The nanobody in these variants covers a patch of the CdiI immunity protein domain-containing protein from Arthrobacter. The patch is made of a short helical stretch with both hydrophobic and acidic side chains, the loop that follows it, and the target's N-terminus. All structures and binding outcomes here come from computation, not from measurement.

Target sequence: MQFETAYTAMTTSFLTLREVHLHYLNSGGSFDELEVDAYLHGLAPLPREERNCLAQALNELLDDLLAAGLPACAARATYSGSFPADGDQGVGRVDATVAGGTVLG

Starting nanobody: QVQLQESGGGLVQAGGSLRLSCAASGTSFIFNSMGWYRQAPGKERELVAGIRDDGGTIYADSVKSRFTISRDNAKNTVYLQMNSLKPEDTAVYYCAAFDYDEPEGPYWGQGTQVTVSS

The two are predicted to dock like this:
Amino acid sequence: MQFETAYTAMTTSFLTLREVHLHYLNSGGSFDELEVDAYLHGLAPLPREERNCLAQALNELLDDLLAAGLPACAARATYSGSFPADGDQGVGRVDATVAGGTVLG
Amino acid sequence: QVQLQESGGGLVQAGGSLRLSCAASGTSFIFNSMGWYRQAPGKERELVAGIRDDGGTIYADSVKSRFTISRDNAKNTVYLQMNSLKPEDTAVYYCAAFDYDEPEGPYWGQGTQVTVSS
């Protein structure tokens, strides 16, 4: 399940909920820490775009950890549905502008 | 067609208790998660408590130790026991239910008013 991949990425990388939630908000997320926490534990849903925003935020934090030489989860948080087709989706930093600026309609 | 029906709301004095119920009808399957949300006038809806089909729970900090969520999977029903009620608990309480496999998102009840007088 998508929420399980995000939870594993966070916990295996020793990221705190507070750090993840802060970056999620900075990336355009709109749900509070409790609702994000509930989602990560399968206790409440998030809309697809919010789930994907959270996954993107986590994967950026994983990239930052790896760049700093710190332990990070080998597996990525996963996405649901189709992002616009693009050759550069699954690795490295996902630009928030690409997520919002590559709207194919 | 799935419907969620809340009951148990009403007017209560501060320090009192209420028990909310929410029964799901129109389906025989058991939801992965059920929960209670609330919305006070002029405020955004907020999560109050959630419960998984395996019994895992989460609570908003503002209600911890005072509220208890529970579910009866055989009846497809979720409950919220609310003790030591405060005026700030005044809101419309909504039941929600979802399944991880269901892409159409959560089902919502119509809401039940809880009013706590000082």

Residues are numbered sequentially along each chain, not by an antibody scheme. At the start, the binder's Ser33 (CDR1), Arg52 and Ile58 (CDR2), and Phe98 (CDR3) surround Leu43 in the target loop. Ile58 and framework residue Leu47 lie against the helix. In CDR3, Tyr100 reaches the target's N-terminus and Pro106 rests on its Pro45. Each variant is compared with the parent, the best design up to that point.

## Variant 1: Y100W + E104D

With Y100W + E104D, both in CDR3, predicted affinity rises. Trp100 does what the tyrosine did, lying against the target's Met1, Phe3 and Gly42 and hydrogen bonding to the Gly42 backbone. Neither Glu104 nor Asp104 holds a steady contact in this comparison. The larger indole may cover the nonpolar N-terminal patch more fully, but the contacts are the same and the two changes cannot be separated. This variant becomes the parent.

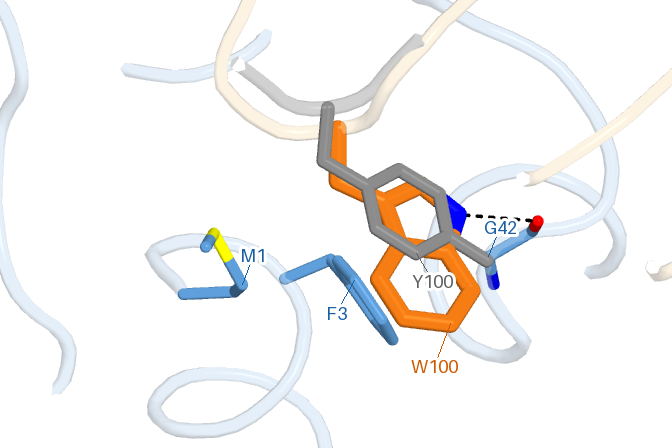
Y100W beside the target's Met1, Phe3 and Gly42, with the old side chain in gray, the new one in orange and target residues in blue. These views use one predicted model apiece and draw its polar contacts as dashes; the text goes by what most predictions agree on, which may be fewer bonds.

## Variant 2: G56I

G56I in CDR2 gives higher predicted affinity. Ile56, like the glycine before it, only grazes the target's Leu43. The new contact appears elsewhere, as a hydrogen bond from the backbone of the binder's Pro103 to the target's Arg51. Replacing a flexible glycine could subtly alter how the nanobody sits, though the local contacts do not explain the gain. Ile56 is carried forward.

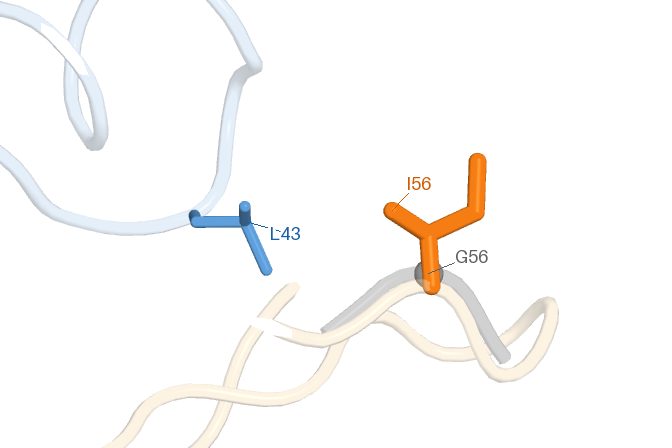
G56I with the target's Leu43.

## Variant 3: F98Y + E102D

The CDR3 pair F98Y + E102D leaves predicted affinity about the same. Tyr98 covers the target's Leu43, Ala44 and Pro45 just as Phe98 does, so the added hydroxyl seems to be tolerated without finding a partner. Binder position 102 has no lasting contact with either acidic side chain. The parent stays as it is.

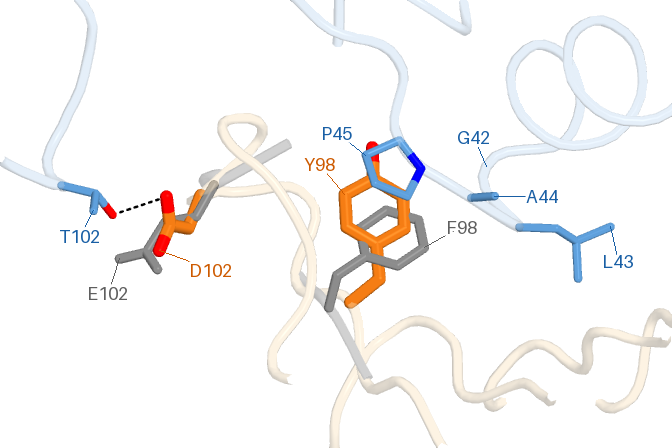
F98Y + E102D near the target's Gly42, Leu43, Ala44 and Pro45, with the parent laid onto the new pose.

## Variant 4: G50N + R52Y + D104E + P106I

Predicted affinity falls sharply for G50N + R52Y + D104E + P106I, spread over CDR2 and CDR3. No reliable pose emerges, so only the parent's contacts can be described. There, Gly50 sits at the edge of the target's Leu43, Arg52 hydrogen bonds to the His41 backbone, and Pro106 rests on Pro45. Asp104 by now forms salt bridges with the target's Arg48 and Arg51 and a hydrogen bond to the Arg48 backbone. With all these sites altered together, no single change can be blamed, and none is kept.

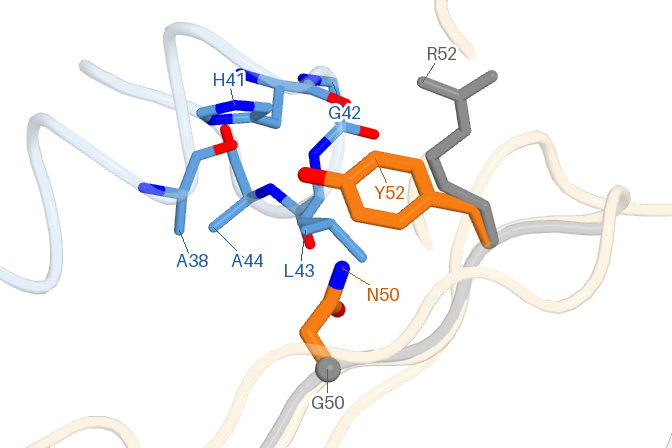
R52Y and G50N near the target's Ala38 and His41 through Ala44, with the variant laid onto the parent's pose.

## Variant 5: R52A

R52A alone makes predicted affinity much lower. The CDR2 arginine lies along the target's Gly42 and Leu43 and hydrogen bonds to the backbone of His41, whereas alanine merely brushes Leu43. The salt bridge between the binder's Asp104 and the target's Arg51 also disappears. Backbone carbonyls near the end of a helix are good partners for a positive hydrogen bond donor, which may be why arginine suits this spot. The parent keeps Arg52.

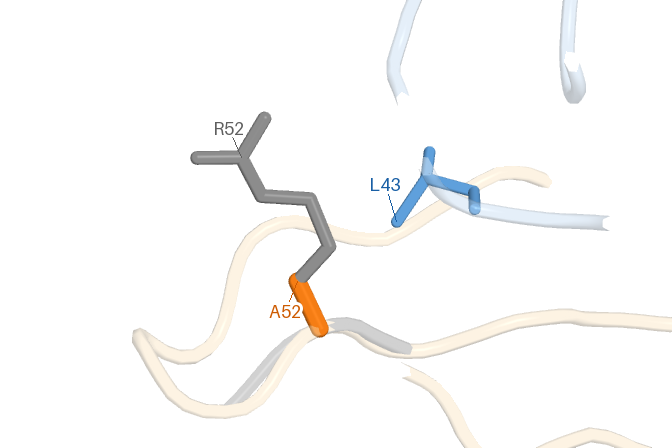
R52A with the target's Leu43, the parent laid onto the new pose.

## Variant 6: I30T + S33A + F98Y + G105I

For I30T + S33A + F98Y + G105I, in CDR1 and CDR3, predicted affinity is higher. Ala33 gives up the serine's hydrogen bond to the target's Leu43 backbone but stays against that residue. Tyr98 keeps the phenylalanine's contacts, and binder positions 30 and 105 have no steady contact before or after. The contacts therefore do not account for the rise, although the Ser33 hydrogen bond is evidently dispensable in this setting. All four changes pass into the new parent.

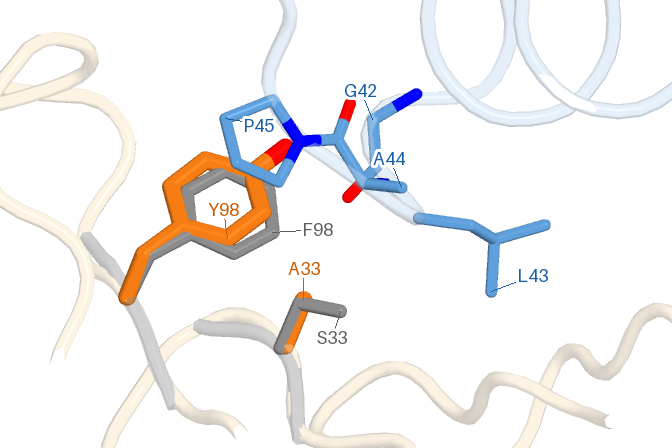
F98Y and S33A beside the target's Gly42, Leu43, Ala44 and Pro45.

## Variant 7: I56F + T57E + Y98L + D104N

Combining I56F + T57E + Y98L + D104N lowers predicted affinity. In CDR2, Phe56 gains contact with the target's His41 and Leu43, while Glu57 loses the threonine's faint touch on Leu43. In CDR3, Leu98 reaches only Ala44, and neutral Asn104 leaves Arg48 and replaces the salt bridge to Arg51 with a hydrogen bond.

The pose shifts too, parting the binder's Leu47 from Glu35, Arg52 from Gly42, and Pro103 from Arg51. These scattered losses plausibly outweigh what Phe56 adds. The variant is set aside.

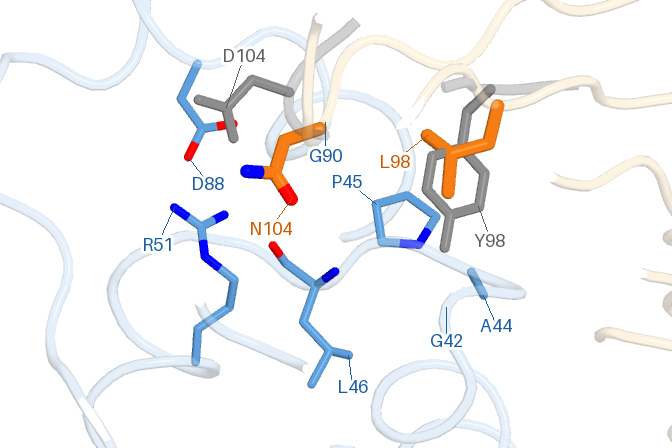
Y98L and D104N near the target's Gly42, Ala44, Pro45, Leu46 and Arg51, with the parent laid onto the new pose.

## Variant 8: Y98R

Y98R brings a large fall in predicted affinity. Arg98 stays on the target's Ala44 and Pro45 and adds a hydrogen bond to the Ala44 backbone, but it no longer meets Leu43. The binder's Leu47 also loses contact with the target's Glu35. A likely cost is placing a charged group against a nonpolar stretch of loop, where the new hydrogen bond does not repay the loss of surrounding water. Tyr98 stays.

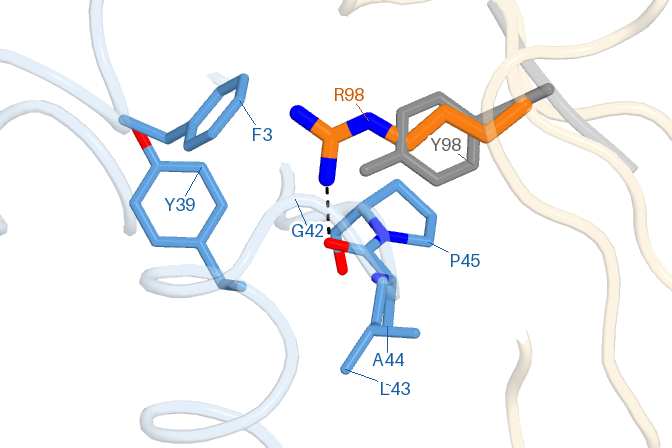
Y98R with the target's Phe3, Tyr39 and Gly42 through Pro45.

## Variant 9: W100D + D104Y

Predicted affinity is far lower with W100D + D104Y, and the nanobody adopts a different pose. Asp100 keeps none of the tryptophan's contacts with the target's Met1, Phe3 and Gly42. Tyr104 leaves Arg48 and Arg51 for Phe31, Pro45, Leu46 and Pro47. In effect, CDR3 now offers a charge where the target is nonpolar and a ring where it is positive, and either mismatch could matter. Neither change is retained.

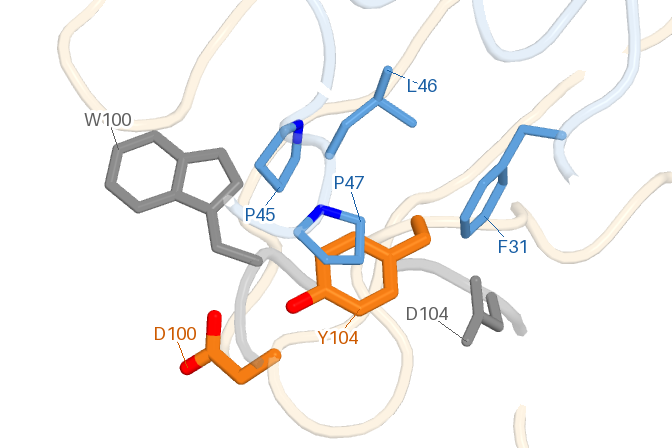
D104Y and W100D with the target's Phe31, Pro45, Leu46 and Pro47, the parent laid onto the new pose.

## Variant 10: R52I

With R52I, predicted affinity falls. Isoleucine maintains contact with the target's Leu43 but loses Gly42 and cannot donate the hydrogen bond to the His41 backbone. The fall is milder than with alanine, although that was tested in an earlier parent. This suggests that nonpolar bulk does part of the arginine's job and the polar tip supplies the rest. The parent is unchanged.

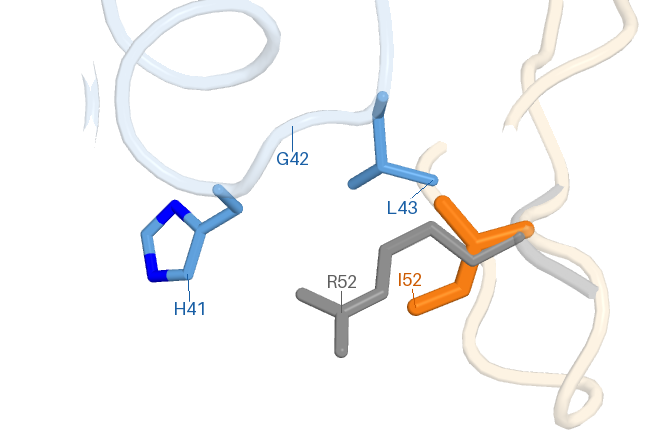
R52I beside the target's His41, Gly42 and Leu43.

## Variant 11: I56W + I58K

The CDR2 changes I56W + I58K yield lower predicted affinity. On paper there are gains: Trp56 settles against the target's His41 and Leu43, and Lys58 forms a salt bridge with Asp37. Lys58 still meets Leu34 and Leu43 but loses Ala38. An exposed salt bridge may be a poor trade for isoleucine's close nonpolar fit, though the tryptophan could also contribute to the fall. Both isoleucines remain.

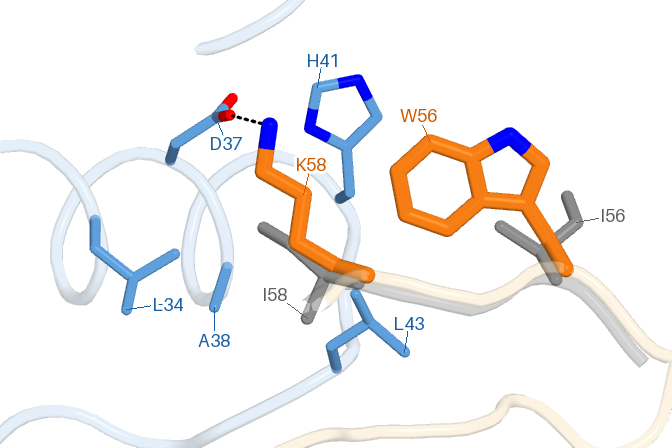
I58K and I56W with the target's Leu34, Asp37, Ala38, His41 and Leu43.

## Variant 12: G50P + R52E + P103A + D104E

G50P + R52E + P103A + D104E causes predicted affinity to fall steeply. In CDR2, Pro50 and Glu52 both lie against the target's Leu43, but the arginine's contacts with His41 and Gly42 are gone. In CDR3, Ala103 only skims Leu46, Pro47 and Arg51, and Glu104 drifts toward Pro45, abandoning Arg48 and the salt bridge to Arg51.

In the shifted pose, the binder's Ala33 leaves Leu43, Trp100 leaves Phe3, and Glu46 comes near the like charge of the target's Asp32. A new hydrogen bond from Tyr98 to the Leu43 backbone apparently cannot offset so much disruption. Nothing is carried forward.

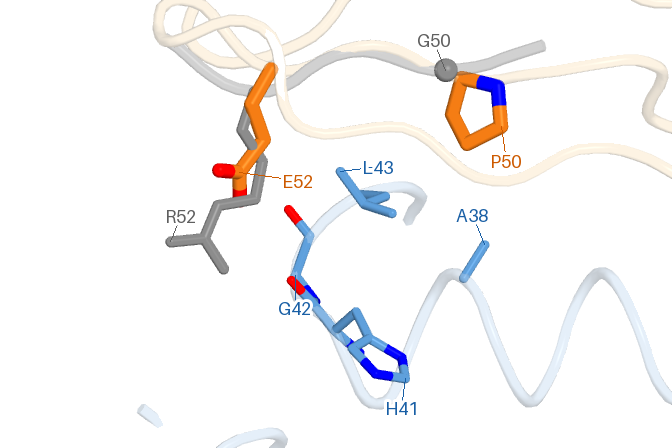
R52E and G50P near the target's Ala38, His41, Gly42 and Leu43.

## Variant 13: D104Y

On its own, D104Y gives much lower predicted affinity. As in variant 9, the pose changes and Tyr104 lies against the target's Phe31, Pro45, Leu46 and Pro47, giving up the aspartate's contact with Arg48 and salt bridge with Arg51. This change is thus enough for a large fall even with Trp100 present, leaving the separate cost of W100D unknown. The charge pair probably helps hold CDR3 in position, and Asp104 is kept.

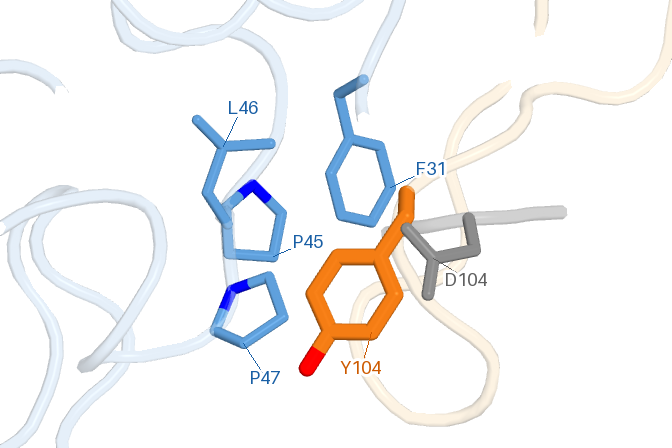
D104Y with the target's Phe31, Pro45, Leu46 and Pro47, the parent laid onto the new pose.

## Variant 14: I58F

Predicted affinity drops a long way with I58F. Phe58 still touches the target's Leu34, Ala38 and Leu43, but loses Asp37, and the binder's Leu47 separates from Leu34. Both side chains are hydrophobic, so shape is the likely issue: a larger, flat ring may fit poorly between helix and loop and disturb the neighboring framework contact. The parent retains Ile58.

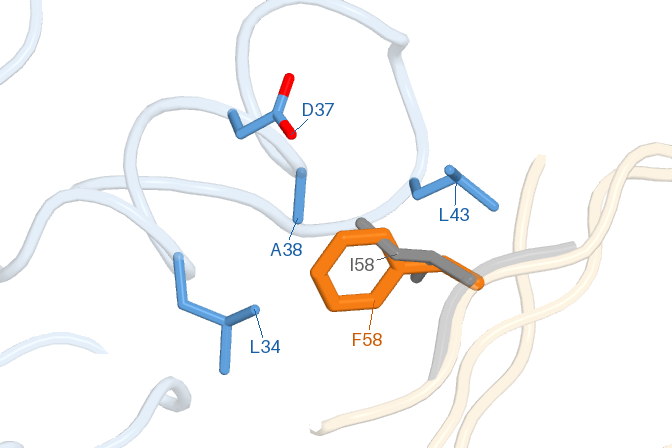
I58F among the target's Leu34, Asp37, Ala38 and Leu43, with the parent laid onto the new pose.

## Variant 15: Y98M + D101E

Y98M + D101E leaves predicted affinity essentially unchanged. In CDR3, Met98 covers the target's Ala44 and Pro45 but not Leu43, while the longer Glu101 makes fuller contact with Met1 than aspartate did. The two effects might cancel. Still, methionine loses Leu43 just as arginine did without the same penalty, which supports charge as the problem in variant 8. The parent stands.

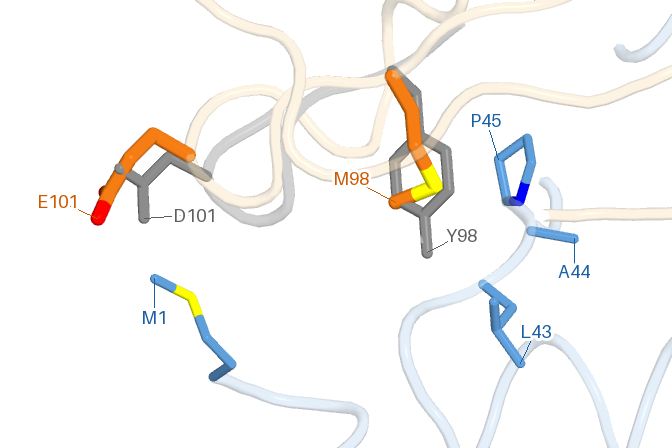
Y98M + D101E with the target's Met1, Leu43, Ala44 and Pro45, the parent laid onto the new pose.

## Variant 16: R52E

R52E by itself sends predicted affinity sharply lower. The modelled complex has no dependable pose, so new contacts cannot be assigned. Glutamate cannot donate the parent's hydrogen bond to the target's His41 backbone, and its negative charge would be expected to repel a carbonyl oxygen. The result agrees with the falls for alanine and isoleucine, and Arg52 stays.

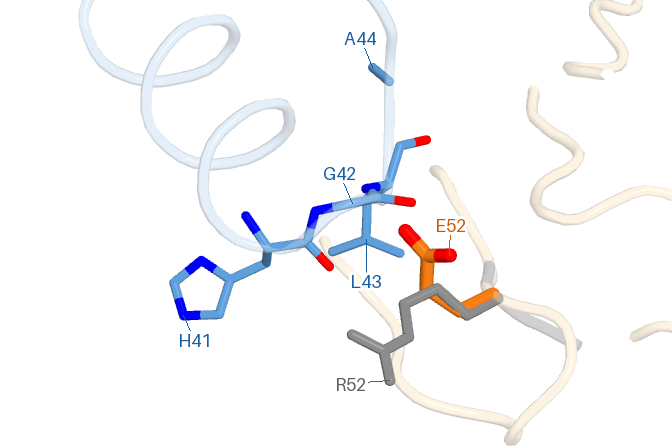
R52E near the target's His41 through Ala44, with the variant laid onto the parent's pose.

## The final design

The best design is variant 6, which differs from the start by I30T + S33A + G56I + F98Y + Y100W + E104D + G105I. Its predicted affinity is far higher than that of the starting nanobody, and its interface is modelled with confidence.

Final nanobody: QVQLQESGGGLVQAGGSLRLSCAASGTSFTFNAMGWYRQAPGKERELVAGIRDDGITIYADSVKSRFTISRDNAKNTVYLQMNSLKPEDTAVYYCAAYDWDEPDIPYWGQGTQVTVSS

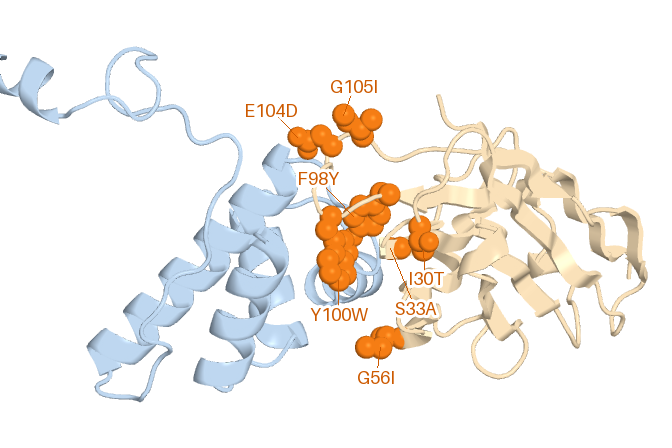
The whole final complex, with the target in pale blue, the binder in pale orange and side chains that differ from the start as orange spheres.

## What this target wants

The predictions favor a binder that surrounds the target's Leu43 and holds on at both sides. In CDR2, they favor Arg52, which combines packing with a hydrogen bond to the His41 backbone, and branched Ile58, which fits the helix alongside Leu47. Isoleucine is preferred to glycine at position 56, and alanine suffices at 33.

In CDR3, they favor an uncharged side chain at 98 that spans the target's Ala44 and Pro45, such as tyrosine, phenylalanine or possibly methionine. The best design also places an aromatic Trp100 over Met1 and Phe3, Pro106 against Pro45, and Pro103 and an acidic Asp104 at Arg51, with Asp104 also touching Arg48.

The predictions argue against replacing Arg52, or introducing phenylalanine at 58, arginine at 98 or tyrosine at 104. Added contacts are no guarantee either: variants with a ring at 56, a new salt bridge at 58 or a new hydrogen bond at 98 all have lower predicted affinity, and each gives up existing contacts along the way.